The target was the XisI protein from Bacteroidota.

Target sequence: MDSKVNTYRTLITELLTQYANAPAIFIGDDQVEEQLIIDAERDHYQILTIGWENGKRVYYPVFHLDIKNGKIWVQEDATDFDIVGELERRGVSKDDIVLAFHAPYKRPYTGYAVA

Starting minibinder sequence: DELKRLIARARRELRSEASFDALRRAAAALNGDGGGLTPRFLEEMIVRLKRLLANPDATDEQIDKIFRKIFQRAGVPEEDYDDAYDELLDAARQ

This is the structural model for those sequences.
């Protein structure tokens, strides 16, 4: 029995896995990695960039998506990959996507769900 | 056409650390009225932009996406993105 939420779990996992497996654009002596973190029981999905670059600590969730109340909450989207557009191309309605990196008062003007 | 012009400006003008420092300051200034462009997010965007600009195989679309995410977080309305591009690149032209 597939539900909308199970469909979203599968889709998010596929997209983040595709991104994590893509060839790195930055090649050289950097000591930075991207970690795919999946908690499908609680519906938290991340890619974390972590390591050291030019003597500075790198530690940032470049993707963080949650499934909450039947919708995909985009908490962070800090890459050149258009994950929101890809979700839409894969059939996710704008009414089921919340751009959670916007404060709630800004969300009505985005064309996506408020909550 | 407009996208190609703007990305060609970016590739031409963003070549030194000084230009990226100017870009950082200009981008932060866009965030002045209730935007959500945090310093950490902006730095992540700048790092990725540097990587894309150094990669001869990077597409104009990839570079454009970085700028558009900066504008989105800064709260720039979509109809103003071309002007925001010019503002950032004018600042970086030092």
């Amino acid at each position: 029995m597939d539900s909308k939420v199970n469909t979203y779990r599968t889709l998010i996992t596929e997209l983040l896995t595709q991104y994590a497996n893509a060839p790195a654009i930055f090649i050289g002596d950097d000591q930075v990695e991207e970690q795919l973190i999946i908690d499908a029981e609680r519906d938290h999905y991340q890619i974390l960039t972590i390591g050291w670059e030019n003597g500075k600590r790198v530690y940032y969730p470049v993707f963080h998506l949650d499934i909450k109340n039947g919708k995909i909450w985009v908490q962070e989207d800090a890459t050149d990959f258009d994950i929101v557009g890809e979700l839409e191309r894969r059939g996710v309605s704008k009414d089921d996507i919340v751009l959670a990196f916007h404060a709630p008062y800004k969300r009505p003007y985005t064309g996506y769900a408020v909550a | 056409d407009e996208l190609k012009r703007l990305i060609a400006r970016a590739r031409r003008e963003l070549r030194s650390e000084a230009s990226f420092d100017a870009l950082r300051r200009a981008a932060a200034a866009l965030n002045g009225d209730g935007g959500g462009l945090t310093p950490r997010f902006l730095e992540e965007m700048i790092v990725r932009l540097k990587r894309l600009l150094a990669n001869p195989d990077a597409t104009d679309e990839q570079i454009d996406k970085i700028f558009r995410k900066i504008f989105q977080r800064a709260g720039v309305p979509e109809e103003d993105y071309d002007d925001a591009y010019d503002e950032l690149l004018d600042a970086a032209r030092q």

All structures and binding outcomes described here were computed rather than measured.

The first variant, M45L+K65E, ranked far lower than the starting design, which served as the reference. In helix 3 of the binder, Met45 had rested against target Ala78, while Lys65 in helix 4 had formed a salt bridge with target Asp82 beside Asp80. The variant could not be placed reliably on the target. Glutamate may have been repelled by these aspartates, although its effect could not be separated from that of the leucine.

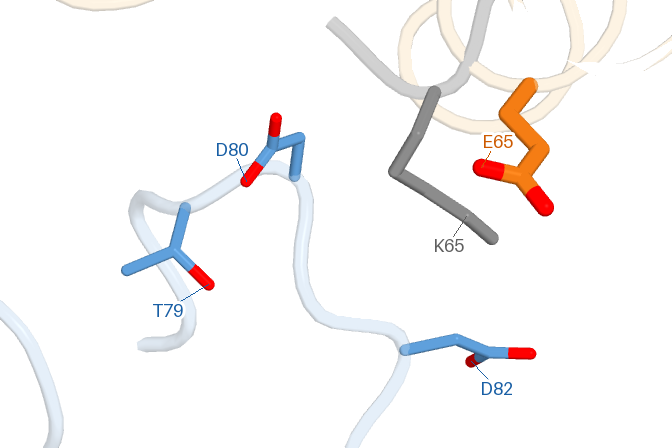
K65E near target Thr79, Asp80 and Asp82, with the old side chain in gray, the new one in orange and target residues in blue. Only one of the repeated predictions is pictured each time, with dashes for its possible hydrogen bonds; some don't hold up in repeat predictions, and the text doesn't count them.

E44Y+N55L also ranked far below the reference. The binder's Glu44 had lain against target Tyr60 and Val62, whereas its loop residue Asn55 had no consistent partner. No dependable binding arrangement emerged, so crowding by the bulky tyrosine remained only a possible explanation.

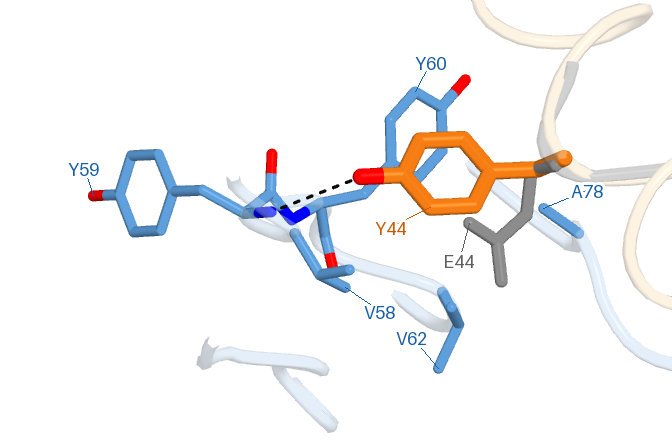
E44Y with target Val58, Tyr59, Tyr60, Val62 and Ala78.

With R40I+F41H, the design was expected to be a much weaker binder. These helix 3 positions had met target strands, Arg40 at Tyr60 and Phe41 at Glu76 and Ala78. The replacements shortened one side chain and made the other more polar, perhaps weakening the packing, but the resulting complex was too uncertain to show this.

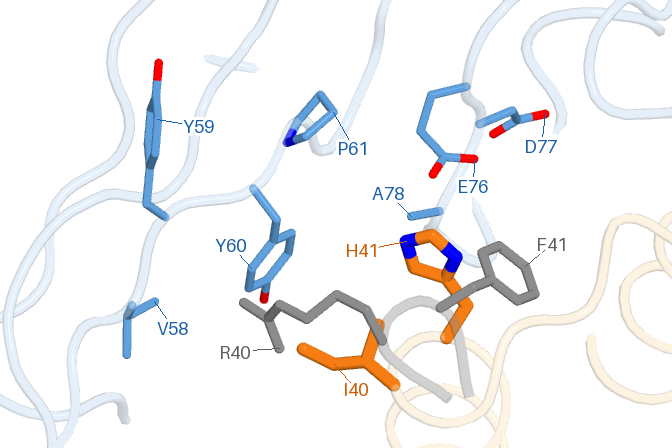
R40I+F41H with target Tyr60, Pro61, Glu76 and Ala78.

G34E+F41M ranked far lower as well. The backbone of binder Gly34 had hydrogen-bonded to target Lys106. Glutamate restricts a loop more than glycine does, and methionine lacks the flat ring that Phe41 had presented to target Glu76 and Ala78. Either change might explain why the variant found no well-defined position.

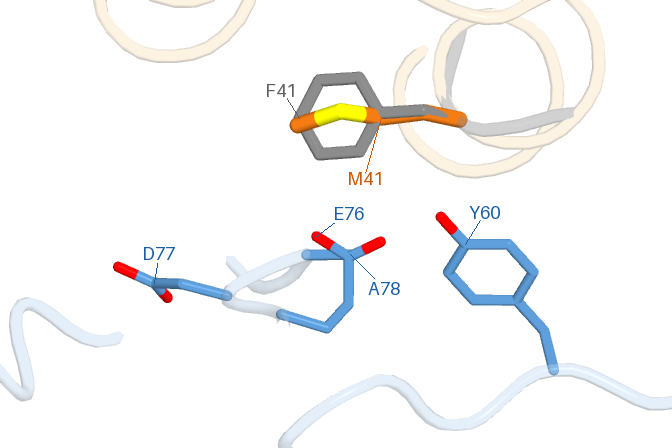
F41M, overlaid on the earlier design's pose, with target Tyr60, Glu76, Asp77 and Ala78.

G35K+V47F ranked higher and became the reference. The binder's Val47, in helix 3, had only grazed target Glu53, but phenylalanine reached Val32, Glu53 and Val58 on the target's strands. Binder Gly35 had brushed target Lys106, and the lysine replacing it found no lasting partner. The larger nonpolar contact at position 47 was the likelier source of the gain, though neither replacement was tested alone.

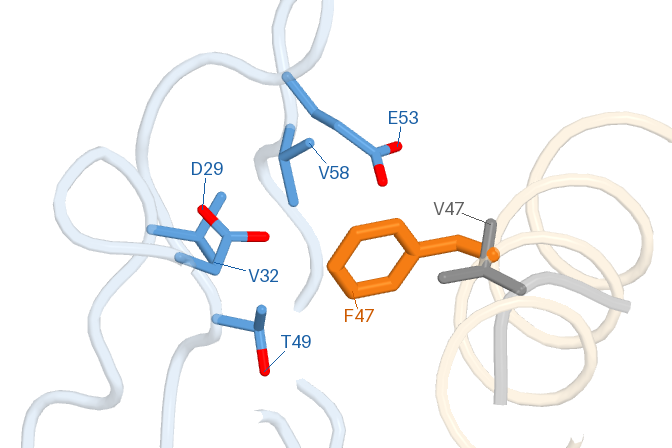
V47F with target Asp29, Val32, Thr49, Glu53 and Val58.

R40M+R73H was expected to bind much more weakly than this new reference. In binder helix 4, Arg73 had formed a salt bridge with target Glu76, hydrogen-bonded to the Asp77 backbone and leaned on Phe101. Histidine kept the Phe101 contact and hydrogen-bonded to Glu76, but lost the salt bridge and the backbone bond. Binder Met40 touched target Pro61, giving up arginine's contacts with Tyr60 and the Tyr59 backbone. The loss of these long, charged hydrogen-bond donors plausibly accounted for the decline.

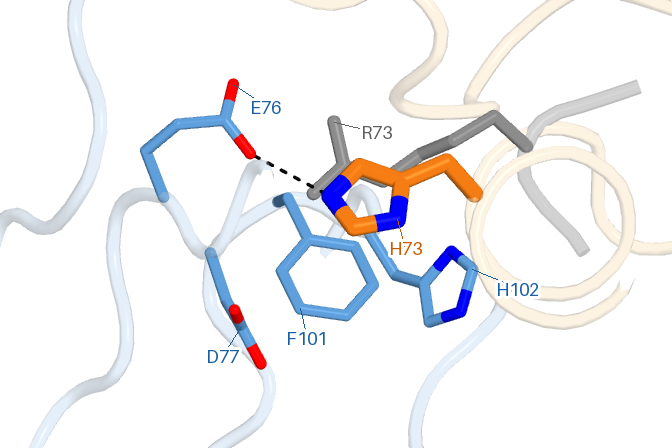
R73H with target Glu76, Asp77, Phe101 and His102.

A large fall in rank followed R51E+R73A. In the reference, binder Arg51 had lain against target Phe26 and paired with Asp29. Glutamate reversed that charge, while alanine removed the side chain that had reached target Glu76. No reliable complex was obtained, consistent with a need for positive charge opposite these acidic residues.

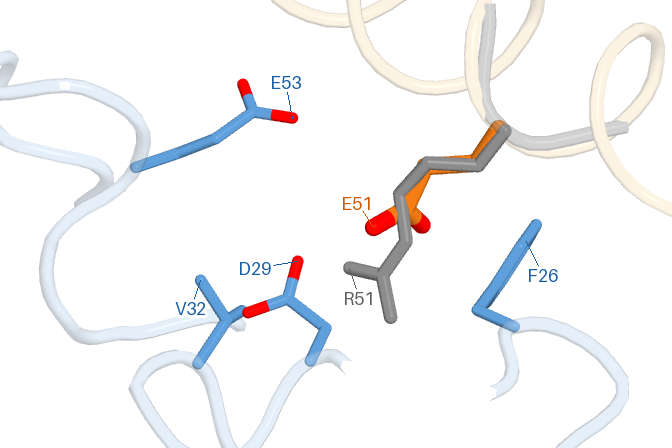
R51E, overlaid on the earlier design's pose, with target Phe26, Asp29, Val32 and Glu53.

F41E+K69N ranked far beneath the reference. The binder's Lys69, in helix 4, had formed a salt bridge with target Asp77 and a hydrogen bond to the Thr79 backbone. Asparagine is shorter and neutral, and probably could not do both. Glutamate at 41 also introduced an acid where the ring had met target Glu76. The binder's placement became uncertain.

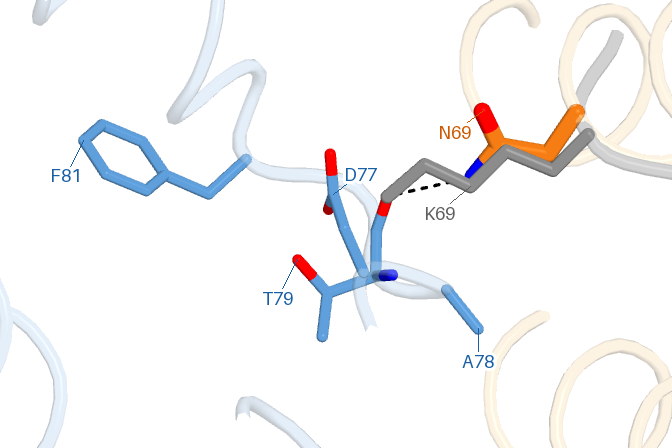
K69N with target Asp77, Ala78, Thr79 and Phe81.

R48K+K69E was likewise expected to be a far weaker binder. From binder helix 3, Arg48 had hydrogen-bonded to target Tyr19, Thr49 and the Ala78 backbone, and paired with Glu34. Lysine preserves the charge but lacks the broad guanidinium group suited to such a network. Glutamate at 69 meanwhile risked repulsion from target Asp77. With no trustworthy model of the complex, both explanations remained inferences.

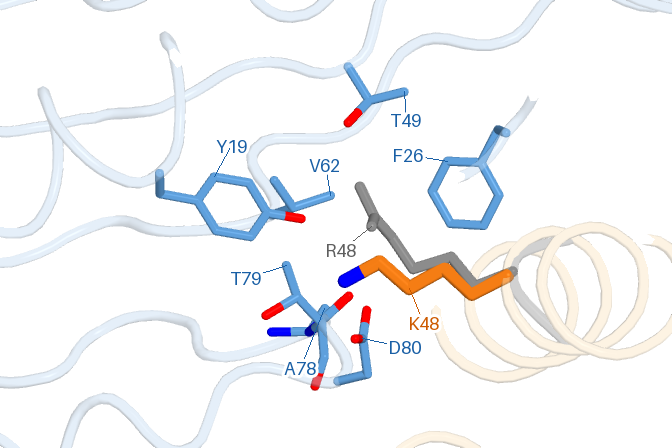
R48K, overlaid on the earlier design's pose, with target Tyr19, Thr49, Ala78 and Asp80.

E44A+M45I ranked higher and was carried forward as the reference. Binder Ala44 retained the contact with target Tyr60 but no longer reached Val62, and Ile45 met target Ala78 as methionine had. Nearby, binder Glu43 gained a contact with target Tyr60, and Phe47 with target Thr49, although Arg48 lost some of its contacts. Removing a bulky acid from a largely nonpolar patch may have let the helix settle better, a reading that also fitted the earlier result with tyrosine at 44. The isoleucine could have contributed too.

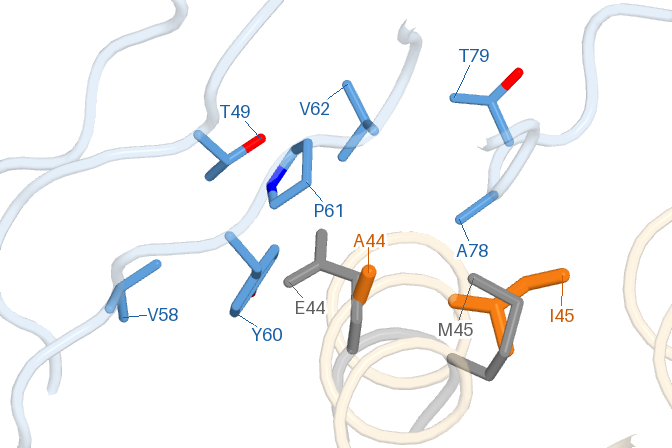
E44A+M45I with target Thr49, Tyr60, Val62 and Ala78.

G36A+F41G was expected to be a weaker binder than the updated reference. Position 36, in a binder loop, made only glancing contact, with target Lys106 before and Phe101 afterwards. Glycine at 41 gave up the ring's contact with target Ala78 and scarcely reached Glu76. Lost packing and glycine's poor helix propensity were plausible causes, though the drop was milder than in the preceding variants that altered Phe41.

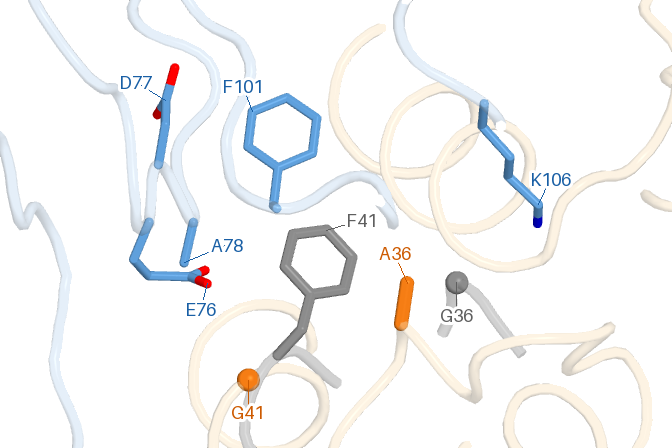
G36A+F41G with target Glu76, Ala78, Phe101 and Lys106.

For F41E+Q62K, the ranking dropped steeply. In binder helix 4, Lys62 turned glutamine's hydrogen bond with target Asp80 into a salt bridge, an apparently compatible change. Binder Glu41, however, lost the contact with target Ala78 and sat near the equally negative Glu76. That repulsion seemed the more probable cause, and the new salt bridge did not rescue the variant.

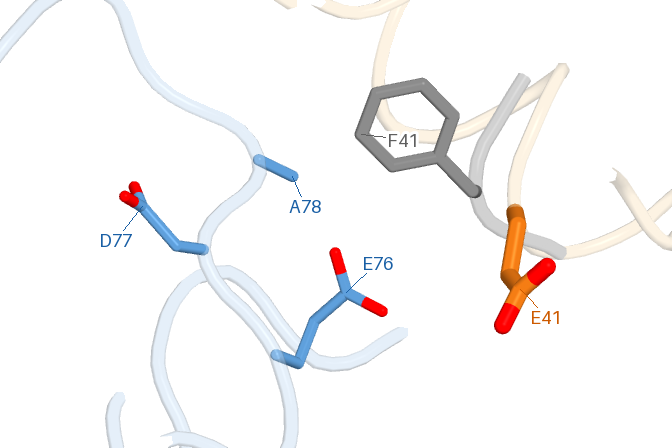
F41E with target Glu76, Asp77 and Ala78.

F41H+R73Q ranked far lower. Binder His41 hydrogen-bonded to target Glu76 but no longer touched Ala78. Binder Gln73 preserved arginine's contacts with target Phe101 and the Asp77 backbone, yet could not form the salt bridge to Glu76. Neutral hydrogen bonding thus appeared a poor substitute for the original combination of a nonpolar ring and a positive charge.

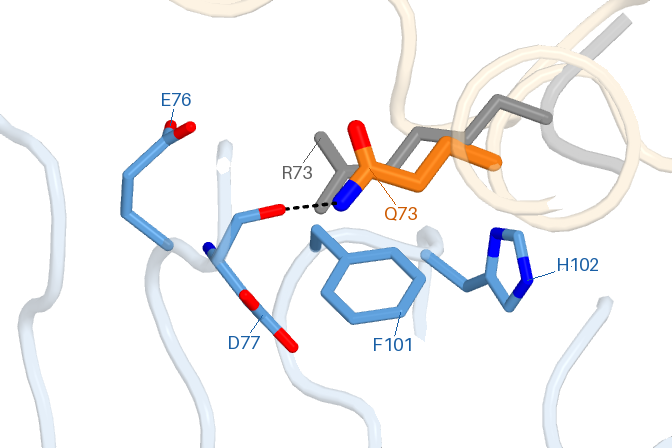
R73Q with target Glu76, Asp77, Phe101 and His102.

Much weaker binding was expected of R40M+F41L. Binder Met40 kept arginine's contact with target Pro61 and added Tyr60, while Leu41 kept phenylalanine's contact with target Ala78 and added Glu76. Elsewhere, binder Asn55 and Lys69 lost their packing against target Ile25 and Thr79, respectively. These modest shifts did not readily explain so large a decline.

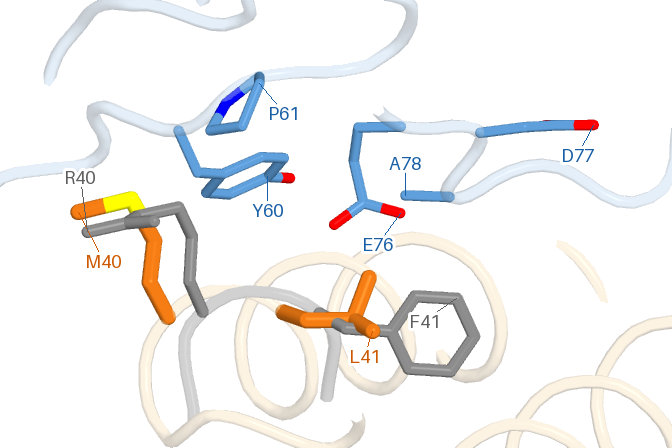
R40M+F41L with target Tyr60, Pro61, Glu76 and Ala78.

D33E+I46S ranked higher, replacing the reference. Binder Asp33 had lacked a regular partner, whereas Glu33 formed a hydrogen bond involving the backbone with target Tyr105. Its neighbours in the loop also engaged through backbone hydrogen bonds, Gly34 with target Ala103 and Lys35 with target His102. Position 46, in helix 3, had no persistent target contact as either isoleucine or serine. A better-seated loop probably explained the gain, but either replacement could have brought it about.

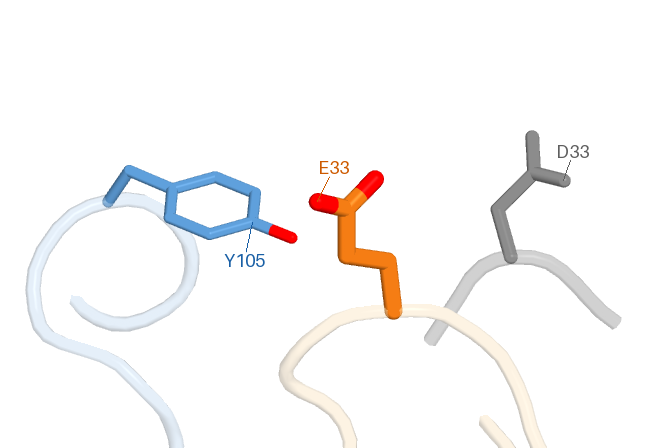
D33E near target Tyr105, with the old binder overlaid on the new pose.

Against that reference, E33Q+R51L was expected to be a weaker binder. Binder Gln33 lost the bond to target Tyr105, and Lys35 lost its bond to target His102. Binder Leu51 found a nonpolar partner in target Ile27 but surrendered arginine's salt bridge, which in this reference was with target Glu53. The new packing apparently did not make up for the lost polar interactions.

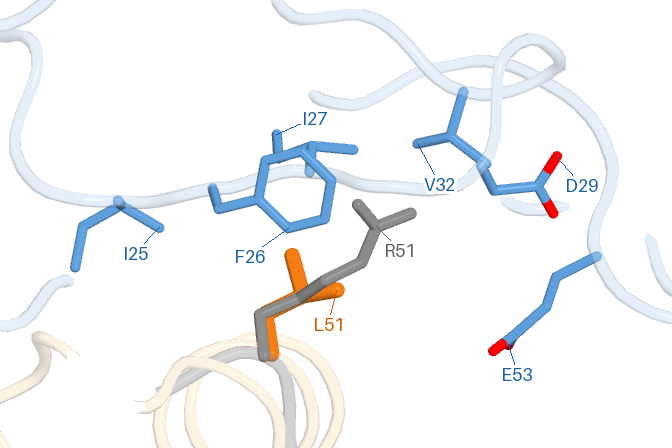
R51L with target Ile25, Phe26, Ile27 and Glu53.

N55D+K69E ranked far lower and was not retained. Binder Asn55 had rested against target Ile25, and Lys69 had paired with target Asp77 while bonding to the backbones of Thr79 and Phe81. Glutamate cannot donate those hydrogen bonds, and both replacements added negative charge facing an acidic surface. As with the other variants lacking Lys69, the complex could not be modelled with confidence.

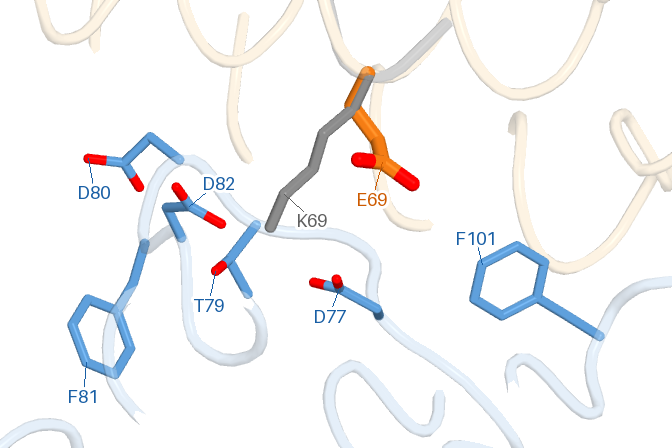
K69E, overlaid on the earlier design's pose, with target Asp77, Thr79, Phe81 and Asp82.

The best design overall therefore combined G35K+V47F, E44A+M45I and D33E+I46S. It ranked far higher than the starting design, and its interface was predicted with confidence.

Final minibinder sequence: DELKRLIARARRELRSEASFDALRRAAAALNGEGKGLTPRFLEAISFRLKRLLANPDATDEQIDKIFRKIFQRAGVPEEDYDDAYDELLDAARQ

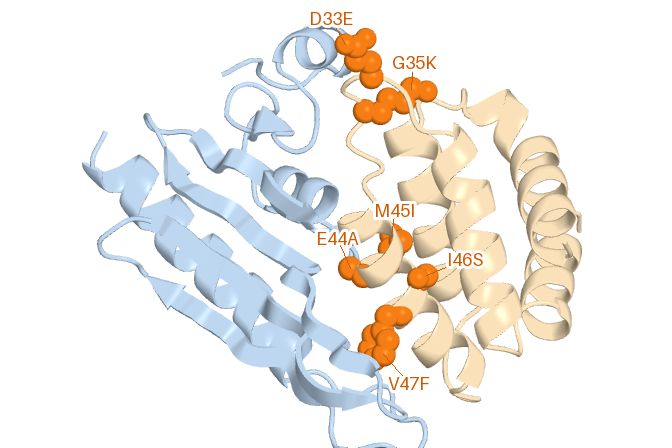
The final complex, with the target in pale blue, the binder in pale orange and side chains differing from the start as orange spheres.

Because replacements were always paired, preferences at single positions remained inferences. Overall, the predictions favored positive side chains facing the target's acidic residues. In the final binder, Arg73 paired with target Glu76, Lys69 with Asp77, Arg48 with Asp80, and Lys50 and Arg51 with Glu53. Arg48 also bonded to target Tyr19, Lys69 and Arg73 bonded to the target backbone, and Gln62 and Lys65 flanked target Asp80.

Along binder helix 3, the predictions favored nonpolar packing: Phe41 and Ile45 against target Ala78, a small alanine at 44 against target Tyr60, and an aromatic ring at 47 against target Val32, Thr49, Val58 and Tyr60. They also favored keeping Arg40, and a Glu33–Gly34–Lys35 loop able to hydrogen-bond with target His102, Ala103 and Tyr105.

The changes to avoid, on the same computed evidence, were acids at binder positions 41, 51, 65 and 69, neutral substitutes for Arg73, and a bulky ring at 44. Every variant that replaced Phe41 ranked lower, even when the substitute was hydrophobic.